Designing a minibinder against sirohydrochlorin cobaltochelatase

The target is sirohydrochlorin cobaltochelatase from Rhodobacterales.

Target sequence: MPNALIVAHGQPSDPDPAEAALAAYAAEVDAQCHGVSVGSATLAAPSMLEECLDRLPEDTVIYPLFMAKGWFVTSALPNRLRDRQRRILDPLGVDPQLPALVADALRDVLAENQWKAANTDLVLAAHGSGRSRNPSAVATAFAAELEQHLTFKSSHLGFVEEPPSIAQAATGLTRQALCLPFFACTGGHVLEDVPKELSDAGFIGQVMPVVGELPRIKSHIAATLSTATRQS

Starting binder: MIHIAFFYNEDFIKLESGEIILYYDLDTGELTLRDKDPDEEFIDELKEALEDDFLSDEDKFDALAILFREYLEKKAKQ

A model of the two together, with the target as the first chain:
Amino acid sequence: MPNALIVAHGQPSDPDPAEAALAAYAAEVDAQCHGVSVGSATLAAPSMLEECLDRLPEDTVIYPLFMAKGWFVTSALPNRLRDRQRRILDPLGVDPQLPALVADALRDVLAENQWKAANTDLVLAAHGSGRSRNPSAVATAFAAELEQHLTFKSSHLGFVEEPPSIAQAATGLTRQALCLPFFACTGGHVLEDVPKELSDAGFIGQVMPVVGELPRIKSHIAATLSTATRQS
Amino acid sequence: MIHIAFFYNEDFIKLESGEIILYYDLDTGELTLRDKDPDEEFIDELKEALEDDFLSDEDKFDALAILFREYLEKKAKQ
């Protein structure tokens, strides 16, 4: 049976809880896979990635669970492979199907609430960076692509590290509002910042799971891994 | 087991293990490594990560922390 390995950056200061959370995530993906066994490792856990790769077949496919194709995907991950030759897939954040899949996930939540997009406000919460240009550019491009698939009454993009803040983006909205955290994984600092910012804004709408943990996204990753391992 | 002390705030990143200290000033970009036997490959990896346009400050902290642990593990094998 072919193997796939989902890789995220983890928590360098406290690796074990992040490893366990990613393993649970990978188990949910694995349960939806056909003809592939799915495991996980973070970059932050000492030796975990290398040990997993040494136990797995040489044709194991690596899926980077990241919202951008930055240093972690383009340098850190390949460098950790060194003498090992593994196929590294594109990360979640650059998947061309992501906007359409997220639009479908948003439609599911709208239907559950008996809301129409035209009467619902959307807050996109992203990390951004006060010192780097591309984190906000990735989120901005995603927002523009999402608009082509599903148009809300209003759509507001807010950031943890740069203006406009998540609190600014979420201020003045009614209960008929959704907040979508634009992140690949549930993370400690990000999870604390987003709820705090929303509370500061008086946001009383519904907060969705992070993009990477949406059921439709996990199903898509399972299909991607099942397809990718058949090509080897 | 390698122990690392992690210090991260809006001003700097500092990572310590025994006598080895890595410091990065988030405002000025000053990078300092205190190590009696420094490795140039490690310094190059640090610079590559810090020059990347996709990393937030939190991402930079995570990147430096990952690289620092790899560095310490490499030294422990020597």
């Amino acid at each position: 049976m072919p193997n796939a390995l989902i890789v995220a950056h983890g928590q360098p200061s406290d690796p074990d809880p992040a490893e366990a959370a990613l393993a649970a995530y990978a188990a949910e993906v694995d349960a939806q896979c056909h003809g592939v066994s799915v495991g996980s490792a973070t970059l932050a856990a000492p030796s975990m990635l290398e040990e997993c790769l040494d136990r797995l077949p040489e044709d194991t496919v690596i899926y980077p669970l990241f919202m951008a194709k930055g240093w972690f995907v383009t340098s850190a991950l390949p460098n950790r492979l060194r003498d090992r030759q593994r196929r590294i897939l594109d990360p979640l954040g650059v998947d061309p199907q992501l906007p359409a899949l997220v639009a479908d996930a948003l439609r599911d939540v709208l239907a559950e609430n008996q809301w129409k997009a035209a009467n619902t406000d959307l807050v996109l919460a992203a990390h951004g960076s006060g010192r780097s240009r591309n984190p906000s550019a990735v989120a901005t491009a995603f927002a523009a692509e999402l608009e082509q698939h599903l148009t809300f009454k209003s759509s507001h993009l807010g950031f943890v590290e740069e203006p406009p803040s998540i609190a600014q983006a979420a201020t003045g909205l009614t209960r008929q509002a959704l907040c979508l955290p634009f992140f690949a994984c549930t993370g400690g600092h990000v999870l604390e910042d987003v709820p705090k910012e929303l509370s500061d804004a008086g946001f009383i709408g519904q907060v969705m799971p992070v993009v990477g943990e949406l059921p439709r996204i996990k199903s898509h990753i399972a299909a991607t891994l099942s397809t990718a391992t058949r090509q080897s | 087991m390698i122990h690392i002390a992690f210090f991260y705030n809006e001003d700097f990143i500092k990572l310590e293990s025994g006598e080895i200290i890595l410091y990065y000033d988030l405002d000025t970009g000053e990078l300092t490594l205190r190590d009696k036997d420094p490795d140039e490959e490690f310094i190059d990896e640090l610079k590559e990560a810090l020059e990347d346009d996709f990393l937030s400050d939190e991402d930079k902290f995570d990147a430096l922390a990952i690289l620092f642990r790899e560095y310490l593990e490499k030294k422990a094998k020597q």

Every structure and binding outcome here comes from computation, and none from experiment.

1. The double mutant L55Y, I66Y ranks far worse than the starting design, which stays the incumbent. The binder's loop residue L55 lies against target W71 and F72, while I66, in helix 2, meets target P12, L43 and A44. The mutant cannot be placed reliably on the target. Tyrosine may be too bulky or polar for one or both sites.

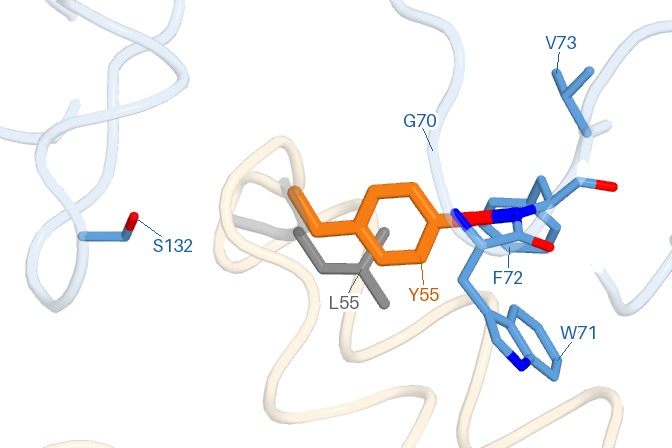
L55Y near target W71, F72 and S132, with the old side chain gray, the new one orange and target residues blue. Each close-up shows one of several predicted models, with close polar atoms joined by dashes; the discussion ignores those that don't recur across predictions.

2. With F54N in the binder's loop, predicted affinity increases, and this mutant becomes the incumbent. Phenylalanine touches target A68, G70, N134 and V138. Asparagine keeps only G70 and N134 but adds a hydrogen bond to N134, suggesting that a polar partner is worth more here than broad hydrophobic coverage.

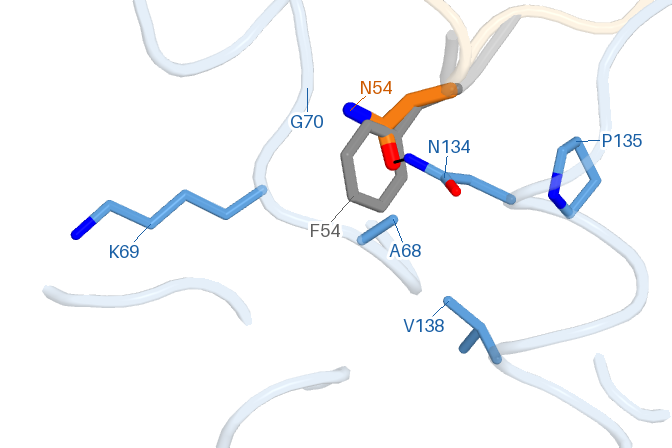
F54N beside target A68, G70, N134 and V138.

3. A63Y, in helix 2, comes out far behind in the prediction and is dropped. The alanine sits against target W71 and F72, and with tyrosine no dependable binding mode emerges. The likely cause is a large ring forced into a space with room for little more than a methyl group.

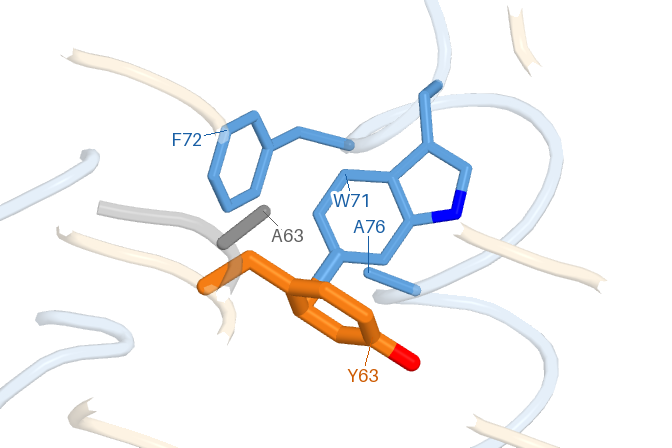
A63Y with target W71, F72 and A76.

4. Combining E48M in helix 1 with L67F in helix 2 gives much lower predicted affinity, so neither is kept. Both original residues touch target W71, and E48 also hydrogen bonds to target S75. The mutant's placement is uncertain. Crowding around W71 is plausible, but the two effects cannot be separated.

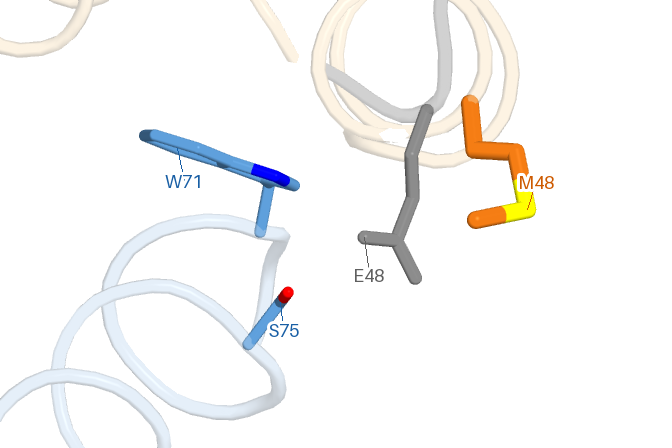
E48M laid onto the earlier design's pose, beside target W71 and S75.

5. The mutant carrying E48K and, in helix 2, A65Q ranks better and takes over as incumbent. K48 only grazes target W71 and S75, but binder E45 now hydrogen bonds to both and rests against W71. Q65 touches target P12 as alanine does, while binder F6 loses that contact. The handover to E45 may explain the gain, though neither mutation is tested alone.

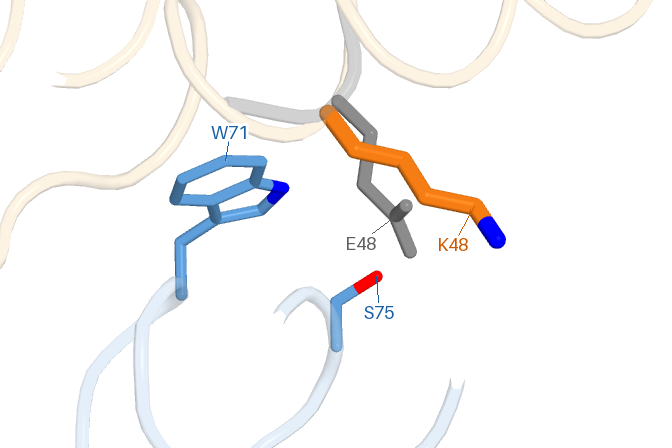
E48K next to target W71 and S75.

6. K48E, E58F, D59S and E70S together decrease predicted affinity sharply, and the incumbent stays. In helix 2, F58 still touches target H127 but cannot make glutamate's hydrogen bonds to H127 and H189. S59 retains little contact with target F72, and S70 loses the salt bridge to target R80. E48 regains its bond to target S75, while binder E45 loses its bond to W71. Some new loop contacts apparently fail to offset so much lost polar pairing.

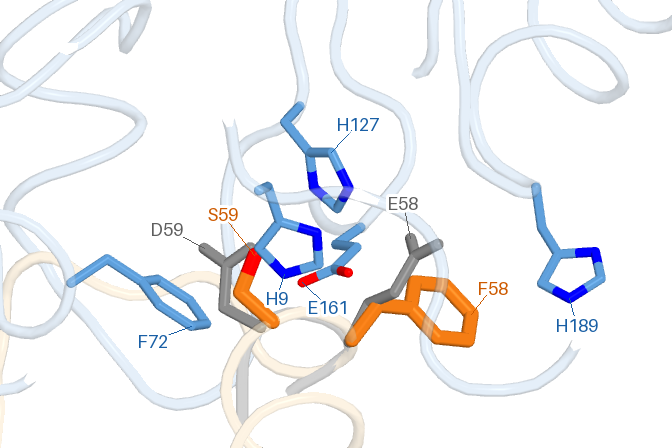
E58F and D59S among target H9, F72, H127, E161 and H189.

7. D57V with E58Q, at the start of helix 2, ranks far worse and is discarded. Valine still touches target R131 but forms no salt bridge. Glutamine stays against target H189 but loses the hydrogen bonds to it and to H127. Both backbone bonds to target E161 survive, which points to the loss of one or both carboxylates as the cause.

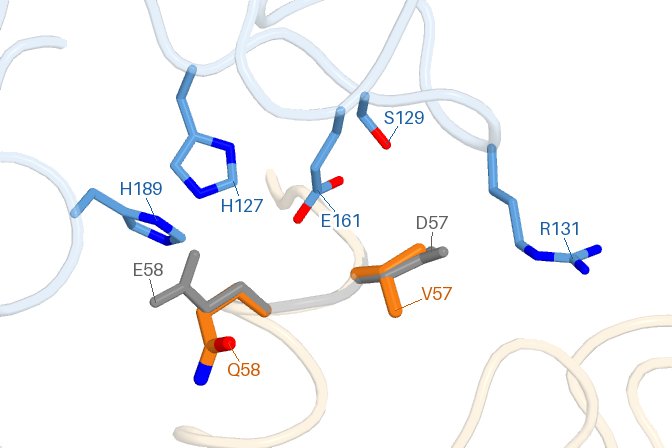
D57V and E58Q with target H127, R131, E161 and H189.

8. The combination L26F, A63G, Q65G and E70L comes out ahead in the prediction, and all four carry forward. Loop residue F26 lies against target R131, as leucine does, and L70 replaces the salt bridge to target R80 with packing. G63 only brushes target W71 and F72, and G65 likewise target P12. Meanwhile binder M1, F6 and I66 gain contacts with target P15, P12 and F72, respectively. Glycine usually destabilizes a helix, but smaller side chains may let neighbors settle closer; no single mutation can be credited.

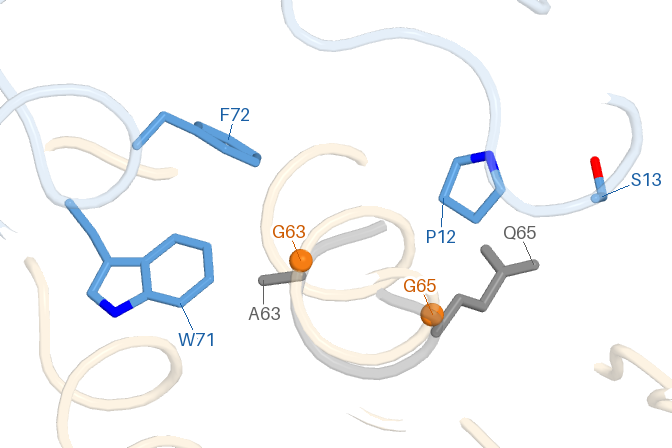
A63G and Q65G near target P12, S13, W71 and F72.

9. For S56N plus D62N, predicted affinity is higher, making this the new incumbent. In the loop, serine simply touches target H127, whereas asparagine hydrogen bonds to it and also reaches target S129. In helix 2, N62 keeps target P12 and gives up H9. Binder E58 also no longer sits close to the like-charged target E161. The added bond and reduced repulsion could both contribute.

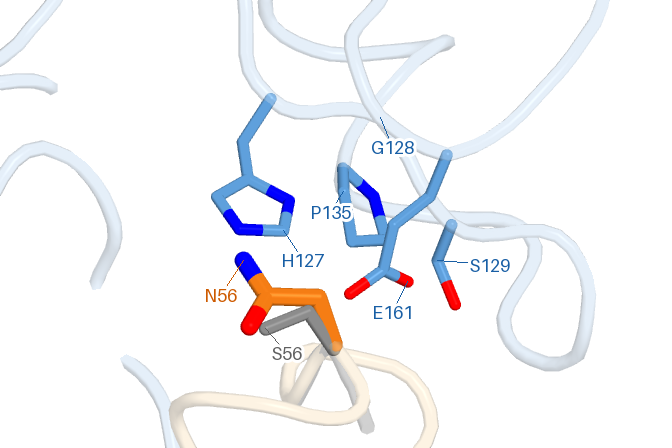
S56N beside target H127, S129 and E161.

10. Pairing A49V with D57R ranks worse, leaving the incumbent in place. In helix 1, either residue at position 49 touches target W71. R57 keeps the backbone bond to target E161 and removes a like-charge pairing there, but forfeits the salt bridge to target R131, and binder F26 loses R131 too. As in mutant 7, removing D57 accompanies a decline, so its salt bridge probably outweighs the repulsion.

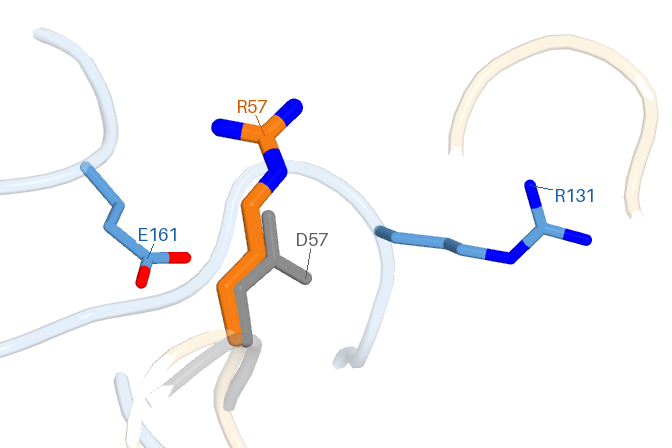
D57R with target R131 and E161.

11. F6W, in the binder's first strand, leaves predicted affinity about the same and is not adopted. Both rings lie against target P12 and S13, so the larger one seems to find nothing extra to hold.

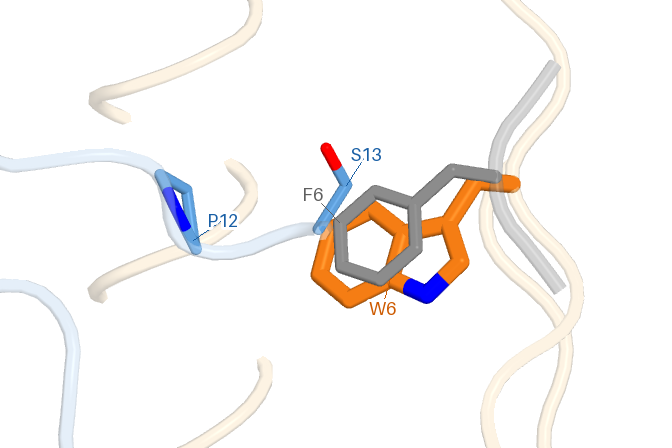
F6W alongside target P12 and S13.

12. With N56H and I66F, the mutant falls far behind in the prediction and is set aside. In the incumbent, N56 hydrogen bonds to target H127, and I66 nestles among target H9, L43, A44 and F72. No trustworthy complex is available for comparison. Mutant 1 also puts a ring at position 66, hinting at a size or shape limit, though both carry a second mutation.

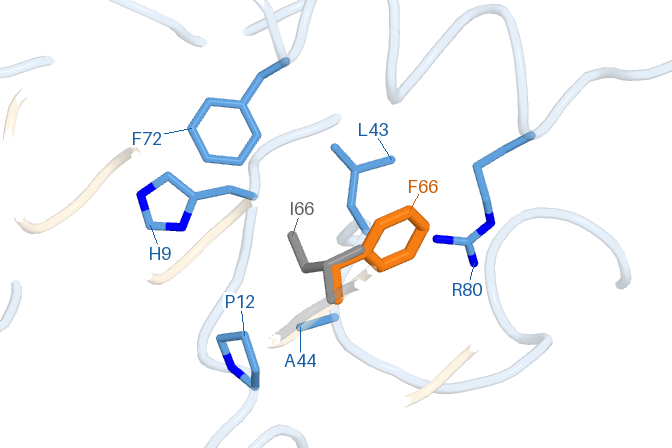
I66F laid onto the earlier design's pose, among target H9, P12, L43, A44 and F72.

13. Y8L with D27N ranks about level with the incumbent, which is retained. In strand 1, Y8 only skims target E161, and leucine makes no lasting contact. In the loop, N27 gives up the salt bridge to target R131. That bridge looks dispensable, perhaps because binder D57 also pairs with this arginine.

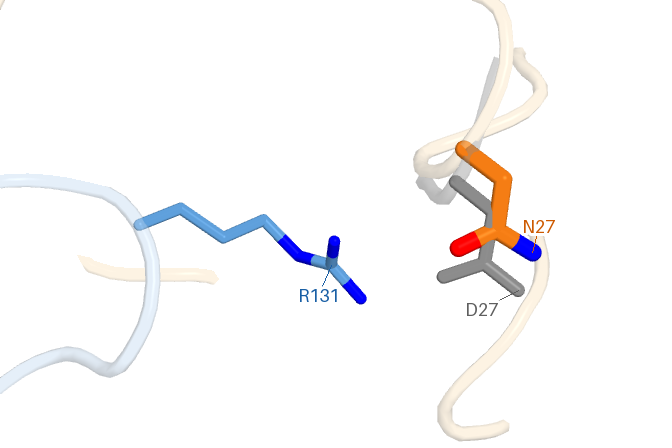
D27N next to target R131.

14. N56T produces essentially no change in predicted affinity, so asparagine stays. Threonine loses the hydrogen bond to target H127 but still touches H127 and S129, and adds target P135. Extra packing may compensate, or the bond may contribute little.

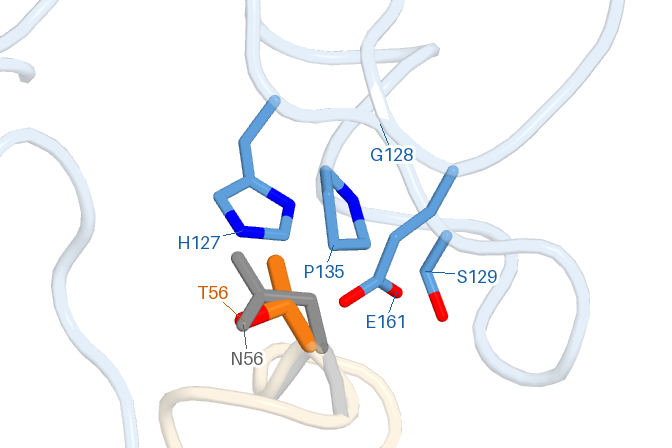
N56T with target H127, S129 and P135.

15. K48E together with D59L gives far lower predicted affinity, and both are dropped. In the incumbent, K48 hardly reaches target W71 and S75, while D59 rests against target F72. Leucine might seem a natural partner for that ring, yet the mutant has no convincing docked position. The contacts do not explain why. Mutant 6 also changes both positions, so their effects remain entangled.

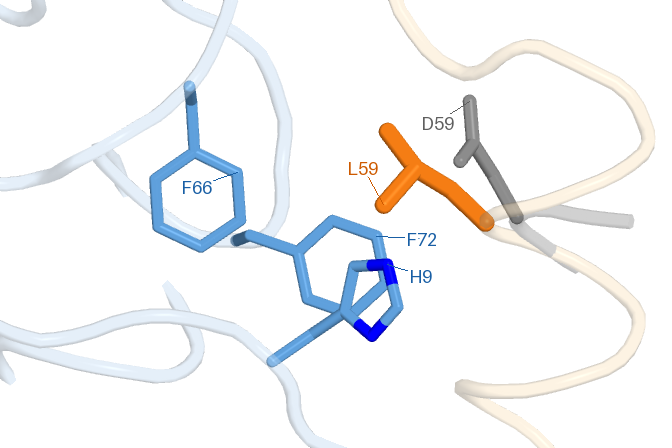
D59L laid onto the earlier design's pose, near target H9, F66 and F72.

16. The mutant with D53Y, N54H, N62H and R69I ranks far worse and is rejected. In the incumbent's loop, D53 forms a salt bridge with target R133 and a hydrogen bond to its backbone, while N54 bonds to target N134. In helix 2, N62 touches target P12, and R69 bonds to the P12 backbone and lies against target P46. The new contacts cannot be modelled reliably, but replacing several polar anchors at once is a plausible cause.

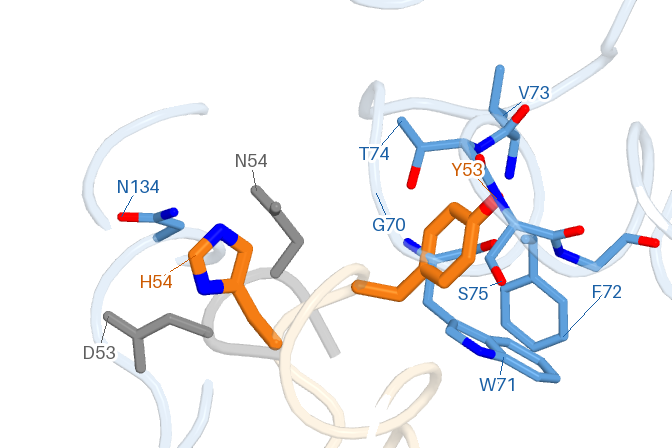
D53Y and N54H laid onto the earlier design's pose, near target G70, W71, F72 and N134.

The best design overall is mutant 9. It ranks far better than the start and has a confidently predicted interface. It carries L26F, E48K, F54N, S56N, D62N, A63G, A65G and E70L.

Final binder: MIHIAFFYNEDFIKLESGEIILYYDFDTGELTLRDKDPDEEFIDELKKALEDDNLNDEDKFNGLGILFRLYLEKKAKQ

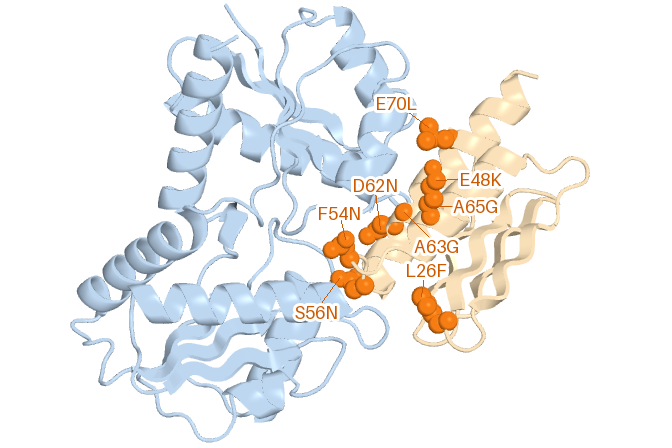
The whole final complex, with the target pale blue, the binder pale orange and side chains that differ from the start as orange spheres.

The predictions favor a binder that meets target W71 and F72 with small or aliphatic side chains: A49, L55, I66, L67 and glycine or alanine at 63. Every mutant with an aromatic at 55, 63, 66 or 67 ranks far worse, although only A63Y is tested alone. At the edge of this patch, the favored design keeps K48 and D59, with E45 hydrogen bonding to target W71, S75 and N79.

On the target's polar surface, the predictions favor binder D57 facing R131, E58 facing H127 and H189, D53 facing R133, and N54 facing N134. Asparagine at 54 is the one gain traced to a single mutation. Mutants that remove those acids all come out behind, always alongside other changes, so the acids are best preserved.

Other positions appear more forgiving: asparagine or threonine at 56, phenylalanine or tryptophan at 6, and no clear need for a salt bridge from 27 or 70. What the predictions mainly argue against is adding bulk near the target's aromatic pair or stripping the binder's polar anchors.